Researcher: What surface does this nanobody cover on its target, a GIY-YIG nuclease family protein from Kallipyga?

The target sequence: MLNEKKTYTTYILKCSDGTYYTGYARSLEDRIRLHQEGRGAKYTRSRRPVRLAASWPFSSRSTAMKLEAAIKKCSHKEKEVLVQKKPSPKQMEEDFLKNNKSCS

The starting nanobody: QVQLAETGGGLVQPGGARTLSCAASESLDNFLLLGWYRQAPGKPRELVAEILGKRFFFYGDSLKGRFTISRDNAANTVNLQMNNLAPEDTALYYCNARKYTDYGRYNYWGQGTQVTVSS

The two are predicted to dock like this:
């Protein structure tokens, strides 16, 4: 099967103050460039430079948005584990679905 | 000191199912990571499944379709449901828990429980 061109990437940036920023984008490279230029988000503007700490591409916008929301609820320590382990996109999608069912 | 006690190992026929259970000596809510690892003779210990907080469940690459990790807060156990077992699943299975405190990161292991899948 041909790959679809539409990709939605959930990402974590590490900011200059050691904190993490979570977002999603269709073009990860373009979004990171905006963050570095101070045009990405208010949070990252004052915490430049930023660097990509982890990313997960998906074919579904809904999956990327749901993962972003789940990661935003994580503590700093939980985000550090995600950045260290870098689970595959498949693992993140499947674990997100199971976590939804477990946390009801 | 935290203690983890695994139960549920033993001999099982190919295609069979088994549930491993890990009882913790303190509340599961005290741990950031709870999981199961396994080690076959002559091989490195590998991740089977783990839970980060209450949100993320991670599985070893070849295992997730057959194995399911869960936590039972009432029983204070971390459980591993294993289905369609094959001889390649023969290993010593270890419960693992990780605690994050102001003074450091603590990593706890059980003694392990043997699962043997006959050929």
């Amino acid at each position: 099967m041909l790959n679809e061109k539409k990709t939605y990437t959930t990402y974590i940036l590490k900011c200059s103050d050691g904190t993490y920023y979570t977002g999603y984008a269709r073009s990860l490279e373009d979004r990171i460039r905006l963050h570095q230029e101070g045009r990405g988000a208010k949070y990252t503007r004052s915490r430049r430079p930023v660097r990509l700490a982890a990313s997960w591409p998906f074919s579904s916008r809904s999956t990327a948005m749901k993962l972003e929301a789940a990661i935003k609820k994580c503590s700093h320590k939980e985000k550090e584990v995600l950045v260290q382990k870098k689970p595959s996109p498949k693992q993140m999608e499947e674990d997100f679905l199971k976590n939804n069912k477990s946390c009801s | 000191q935290v203690q983890l006690a695994e139960t549920g190992g033993g001999l099982v026929q190919p295609g069979g199912a088994r549930t491993l259970s890990c009882a913790a000596s303190e509340s599961l809510d005290n741990f950031l990571l709870l999981g199961w690892y396994r080690q076959a003779p002559g091989k490195p210990r590998e991740l089977v499944a783990e839970i980060l907080g209450k949100r993320f469940f991670f599985y070893g690459d070849s295992l997730k379709g057959r194995f399911t990790i869960s936590r039972d807060n009432a029983a204070n156990t971390v459980n591993l449901q294993m289905n369609n077992l094959a001889p390649e699943d023969t290993a010593l299975y270890y419960c693992n828990a990780r605690k994050y405190t102001d003074y450091g990161r603590y990593n706890y292991w059980g003694q392990g429980t043997q699962v043997t899948v006959s050929s």

Modeller: It covers a largely helical patch toward the C-terminus, where hydrophobic side chains lie among lysines and acidic residues. All structures and effects here come from comparing computed predictions, with nothing measured. Numbering runs sequentially along each chain, not by an antibody scheme.

Researcher: What does methionine in place of the binder's Glu50 do?

Modeller: Glu50, in CDR2, forms a salt bridge with target Lys85. The mutant is predicted to bind more weakly, so glutamate stays. No reliable pose emerges, but losing the charge pair is the likely cost.

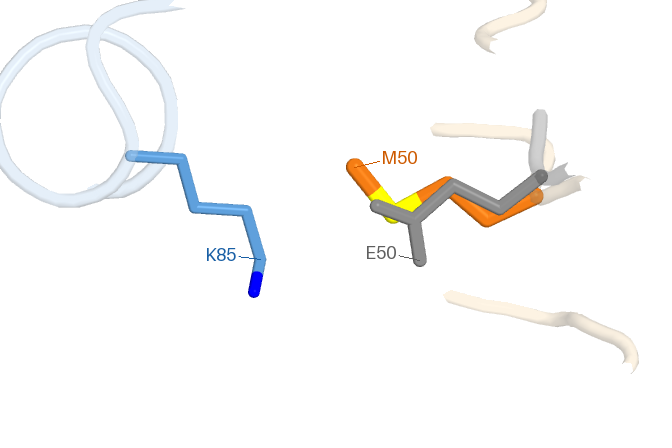
Methionine in place of Glu50 beside target Lys85, with the old side chain gray, the new one orange and the target blue. Dashes in these pictures mark polar contacts in a single prediction; a bond that most other predictions lack is treated as absent in the text.

Researcher: And isoleucine in place of Leu32, in CDR1?

Modeller: Leu32 rests against target Lys77 and Glu78. Predicted affinity rises, and this becomes the working design. Ile32 meets target Lys77 and Val81, while binder Tyr100 gains contact with target Glu80. Branching nearer the backbone may suit the hydrophobic valine.

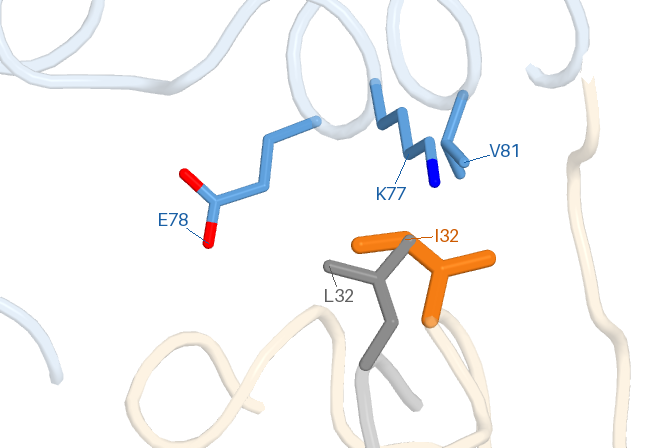
Isoleucine in place of Leu32, with target Lys77, Glu78 and Val81.

Researcher: What about glycine in place of Leu33 with tyrosine in place of Phe56?

Modeller: Leu33 touches target Val81 and Lys85; Phe56, in CDR2, touches target Cys74, Glu78, Phe96 and Asn100. Computed binding goes down sharply, and both mutations are dropped. The pose is uncertain, and either the lost leucine packing or the added hydroxyl could be responsible.

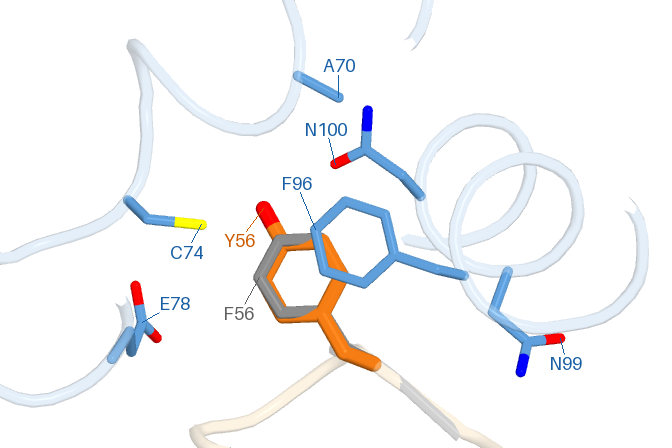
Tyrosine in place of Phe56, laid onto the earlier pose near target Cys74, Glu78 and Phe96.

Researcher: Phenylalanine in place of Tyr59?

Modeller: This CDR2 residue makes backbone hydrogen bonds to target Gln91 and Asp95. Predicted affinity is about level, so tyrosine stays. Phe59 keeps those bonds and leans on Asp95, suggesting the hydroxyl is dispensable.

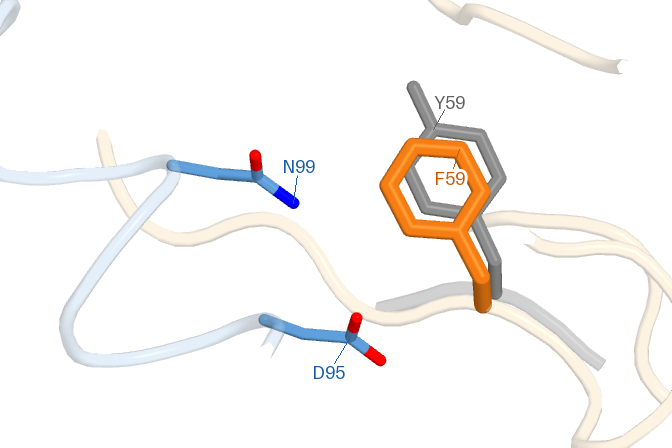
Phenylalanine in place of Tyr59, with target Asp95 and Asn99.

Researcher: Next door, tryptophan in place of Phe58?

Modeller: Phe58 sits against target Pro87, Met92 and Phe96. The mutation is predicted to strengthen binding and is kept. Trp58 contacts target Leu82, Lys85, Pro87 and Gln91, so its larger ring probably spans this surface better. Other contacts rearrange too, including the loss of binder Arg55's salt bridge to target Glu78.

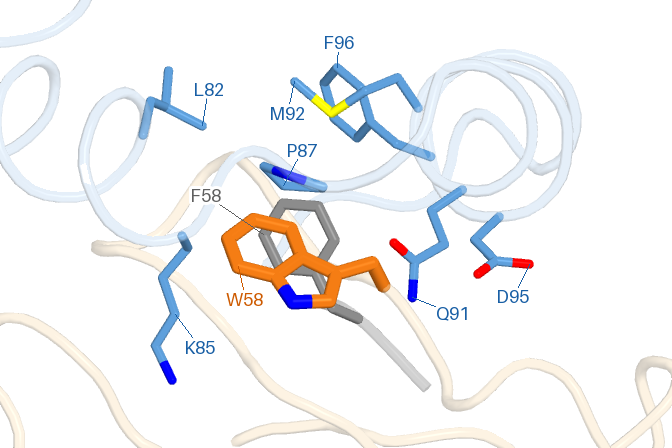
Tryptophan in place of Phe58, with target Leu82, Lys85, Pro87 and Gln91.

Researcher: How about threonine in place of Ile32 plus proline in place of Leu33?

Modeller: Both original residues touch target Val81, and Ile32 also reaches target Lys77 and Glu78. Predicted affinity falls steeply, so neither is adopted. There is no dependable pose; added polarity or a constrained backbone might spoil CDR1's hydrophobic contact.

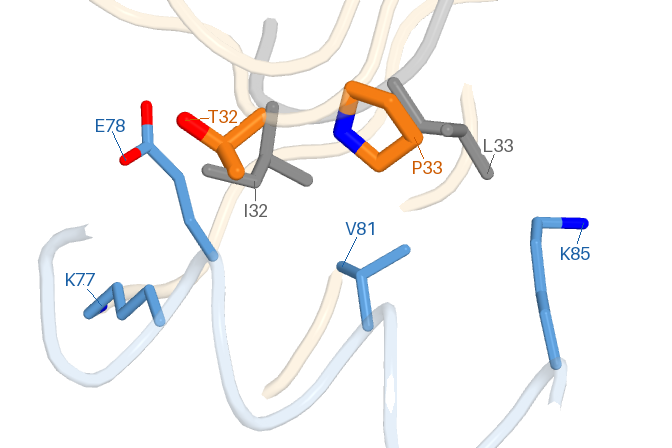
Threonine and proline in place of Ile32 and Leu33, with target Lys77, Glu78 and Val81.

Researcher: Take tyrosine in place of Gly53, threonine in place of Trp58 and tyrosine in place of Arg98.

Modeller: Gly53 grazes target Glu78, Trp58 covers the patch around target Pro87, and Arg98, in CDR3, lies near the like-charged target Lys85. This mutant is predicted to bind far more weakly and is discarded. Its placement is unresolved. Removing the large ring is a plausible cause, but the mutations cannot be separated.

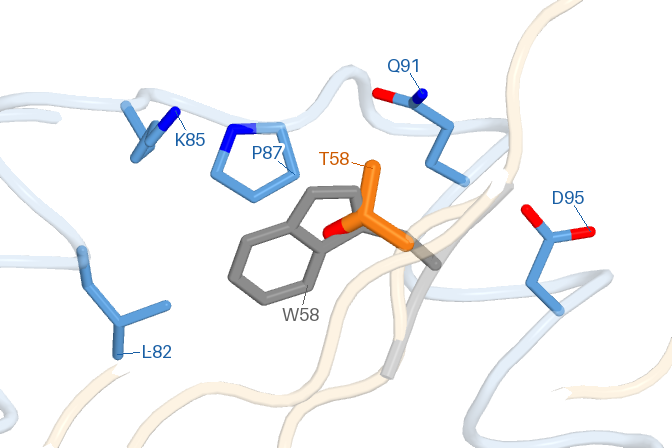
Threonine in place of Trp58, laid onto the earlier pose near target Leu82, Lys85 and Pro87.

Researcher: And proline in place of Leu33 alone?

Modeller: Leu33 lies against target Val81. Computed binding drops a long way, and leucine stays. No trustworthy pose results, though proline may distort the backbone. It suffices to explain the earlier paired loss, leaving threonine's effect unknown.

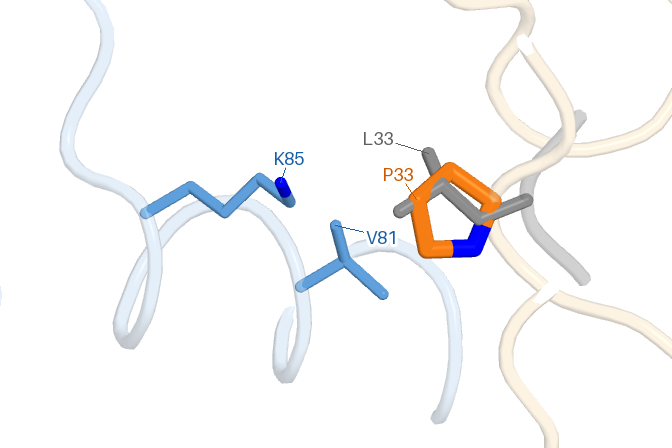
Proline in place of Leu33, with target Val81 and Lys85.

Researcher: Valine in place of Leu52?

Modeller: Leu52, in CDR2, nestles among target Glu78, Val81 and Leu82. The mutation is predicted to weaken binding greatly and is set aside. The complex is uncertain, but valine may be too short to reach those partners.

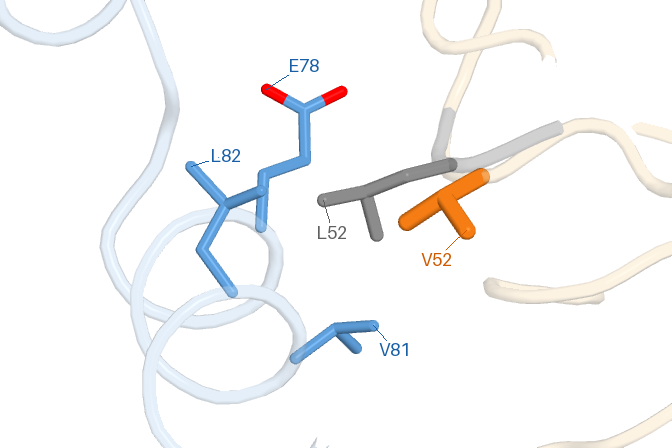
Valine in place of Leu52, with target Glu78, Val81 and Leu82.

Researcher: What happens with glutamate in place of Phe57?

Modeller: Phe57, also in CDR2, contacts target Asp95, Phe96, Asn99 and Lys101. Computed binding hardly moves, so the working design stands. Glu57 forms a backbone-to-backbone hydrogen bond with target Phe96 and hydrogen-bonds to Asn99, perhaps offsetting the lost ring packing.

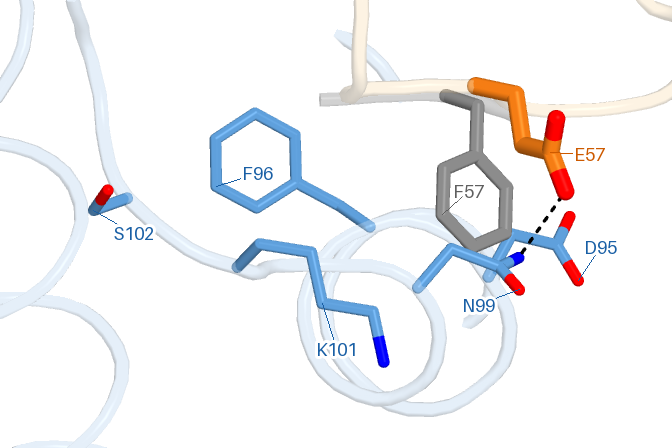
Glutamate in place of Phe57, with target Asp95, Phe96 and Asn99.

Researcher: Phenylalanine in place of Leu52?

Modeller: That leucine still touches target Glu78, Val81 and Leu82. Predicted affinity plunges, and leucine is retained. No clear pose emerges. With both smaller and larger side chains disfavored, the site seems to demand a close fit.

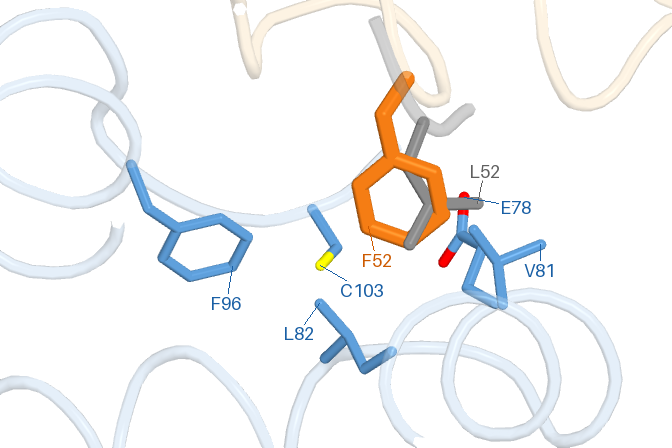
Phenylalanine in place of Leu52, with target Glu78, Val81 and Leu82.

Researcher: What of leucine in place of Phe57 with alanine in place of Tyr100?

Modeller: Phe57 lies along the stretch around target Phe96. Tyr100, in CDR3, touches target Lys77 and Val81, with hydrogen bonds to Lys77 and Gln84. The mutant is predicted to bind more tightly and becomes the working design. Leu57 meets target Asp95 and pairs backbones with Phe96, while Ala100 has no stable contact. The gain may come from Leu57, though this pair cannot establish that.

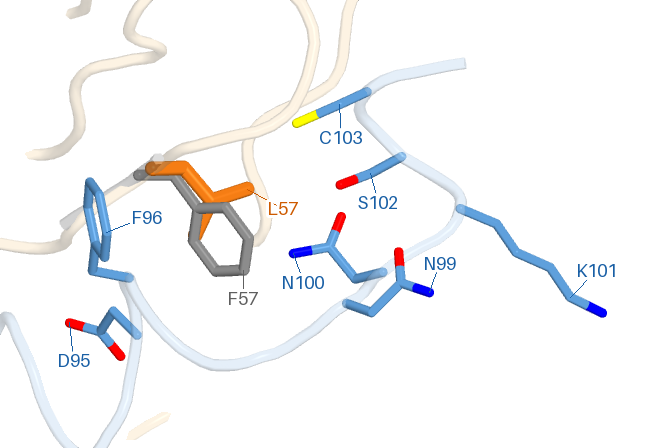
Leucine in place of Phe57, with target Asp95, Phe96 and Asn99.

Researcher: In CDR3, consider lysine in place of Arg98, isoleucine in place of Tyr103 and serine in place of Asn107.

Modeller: Arg98 hydrogen-bonds to target Gln84 and sits near Lys85; the others make no lasting contact. Computed binding goes up, and all three are carried forward. Ile103 settles against target Lys77, Glu80 and Val81, while Lys98 and Ser107 have no steady partners. New packing, reduced charge repulsion or both could contribute.

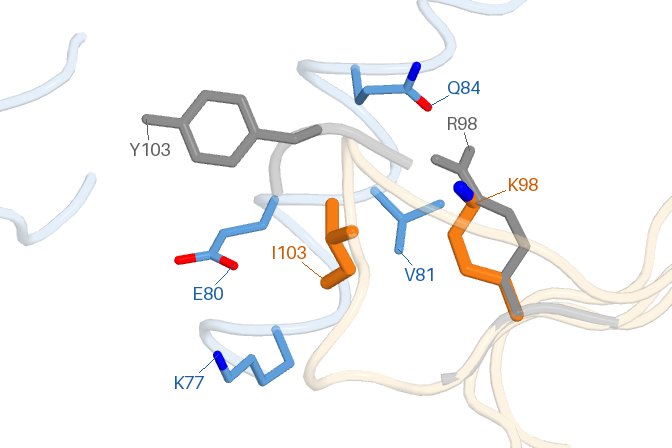
Isoleucine and lysine in place of Tyr103 and Arg98 near target Lys77, Glu80, Val81 and Gln84, with the old binder laid onto the new pose.

Researcher: Asparagine in place of Leu33?

Modeller: Leu33 covers target Val81 and Lys85. Predicted affinity falls heavily, so the mutation is rejected. The pose is unreliable. Asparagine is close to leucine in size but polar, which suggests hydrophobicity matters here.

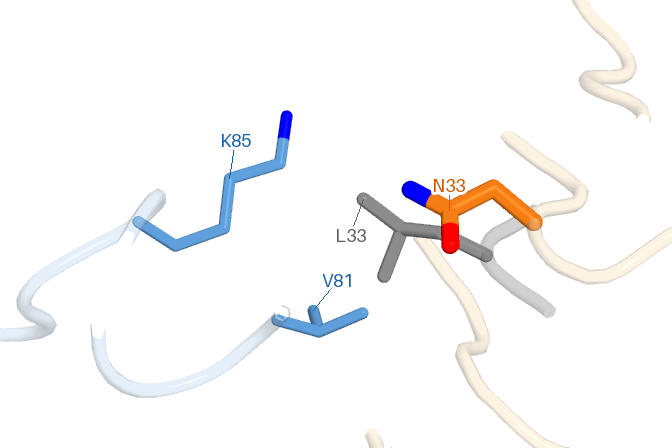
Asparagine in place of Leu33, with target Val81 and Lys85.

Researcher: What about phenylalanine in place of Leu57?

Modeller: Leu57 touches target Asp95 and Asn99 and bonds to Phe96's backbone. The reversal is predicted to weaken binding, so leucine remains. Phe57 engages only Asn99, and binder Trp58 loses target Lys85. Leucine may let this segment seat better.

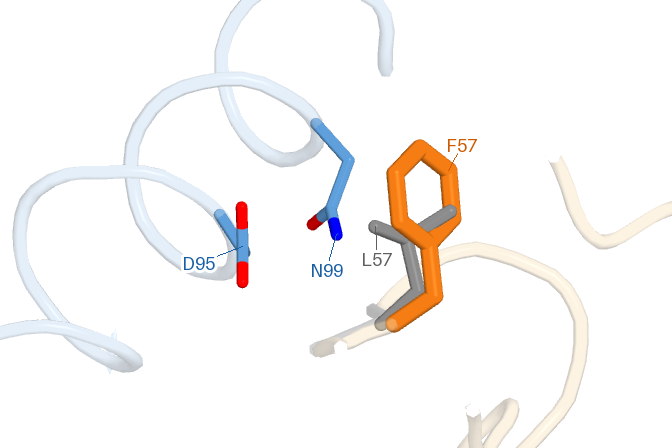
Phenylalanine in place of Leu57, with target Asp95 and Asn99.

Researcher: And phenylalanine in place of Trp58?

Modeller: Trp58 now spans target Leu82, Lys85, Pro87, Gln91 and Phe96. Computed binding goes down steeply, and tryptophan stays. Phe58 reaches target Pro87, Met92 and Phe96, while binder Leu57 loses its backbone bond and its contact with target Asp95. The bigger ring appears to support its neighbor too.

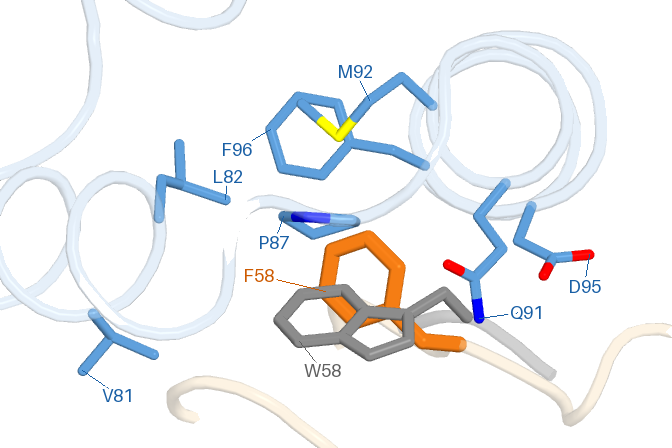
Phenylalanine in place of Trp58, with target Leu82, Pro87, Met92 and Phe96.

Researcher: Leucine in place of Tyr59?

Modeller: Tyr59 has backbone hydrogen bonds to target Gln91 and Asp95 and rests on the latter. The mutant is predicted to bind much more weakly and is dropped. The pose shifts, leaving Leu59 just brushing target Lys85 and Gln91. Binder Tyr37 and Leu57 lose their hydrogen bonds to target Lys85 and Phe96, respectively. Since phenylalanine is tolerated, an aromatic ring probably holds this backbone in position.

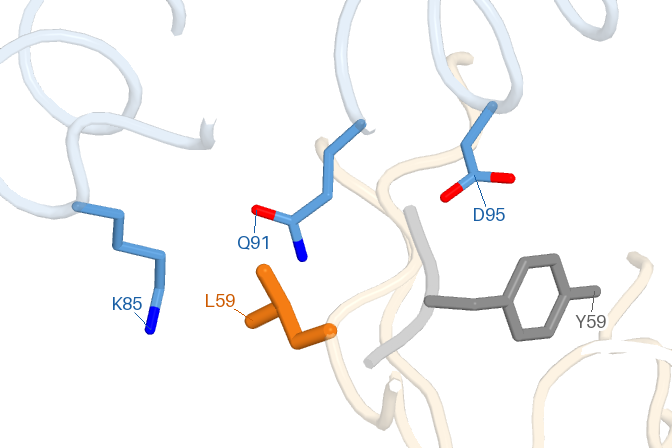
Leucine in place of Tyr59, with target Lys85, Gln91 and Asp95.

Researcher: How does phenylalanine in place of Leu57 fare with leucine in place of Ile103?

Modeller: Leu57 engages target Asp95, Phe96 and Asn99; Ile103 covers target Lys77, Glu80 and Val81. Predicted affinity falls, and neither is kept. Phe57 retains the backbone bond this time but loses Asp95, while Leu103 merely skims target Gln84. Phe57 alone is already unfavorable, so Leu103's share is unclear.

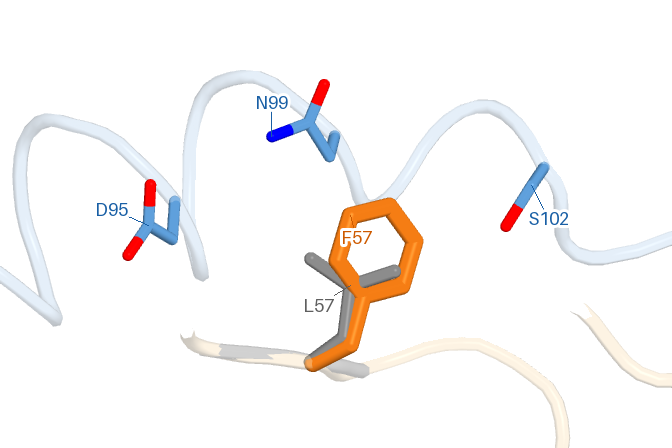
Phenylalanine in place of Leu57, with target Asp95, Asn99 and Ser102.

Researcher: And tyrosine in place of Leu33 with arginine in place of Glu50?

Modeller: Leu33 rests on target Val81 and Lys85, and Glu50 forms a salt bridge with that same lysine. The pair is predicted to weaken binding greatly, so the working design stands. No reliable pose emerges. Arginine may repel the lysine and tyrosine may crowd the valine, but their effects cannot be separated.

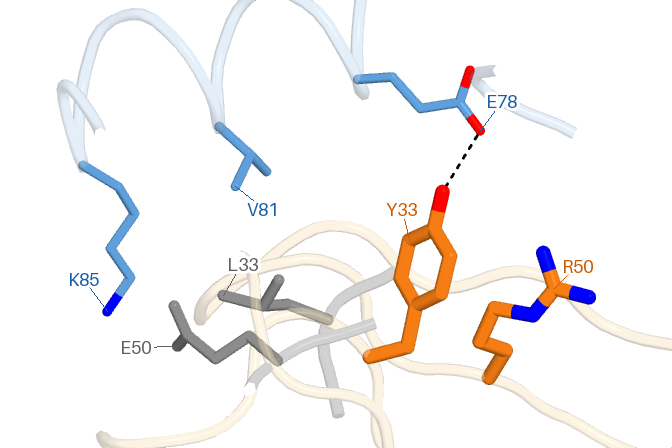
Tyrosine and arginine in place of Leu33 and Glu50, with target Glu78, Val81 and Lys85.

Researcher: Which design comes out best overall?

Modeller: The working design with Ile32, Leu57, Trp58, Lys98, Ala100, Ile103 and Ser107. It is predicted to bind far more tightly than the starting nanobody, with a confidently modelled interface.

Its sequence: QVQLAETGGGLVQPGGARTLSCAASESLDNFILLGWYRQAPGKPRELVAEILGKRFLWYGDSLKGRFTISRDNAANTVNLQMNNLAPEDTALYYCNAKKATDIGRYSYWGQGTQVTVSS

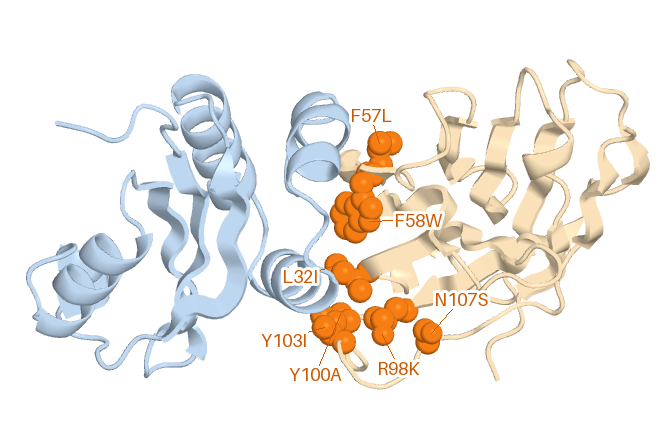
The whole final complex, with the target pale blue, the binder pale orange and side chains that differ from the start as orange spheres.

Researcher: So what does this target want from a binder?

Modeller: The predictions favor aliphatic side chains around target Val81: binder Ile32, Leu33, Leu52 and, less certainly, Ile103. They favor a negative charge at binder position 50 for target Lys85, which framework Tyr37 also hydrogen-bonds. Along CDR2, they prefer leucine at 57, a broad tryptophan at 58 and an aromatic ring at 59, with backbone hydrogen bonds to target Gln91, Asp95 and Phe96.

They argue against removing Glu50's charge, resizing Leu52, putting proline or a polar residue at 33, shrinking Trp58 or giving up the ring at 59.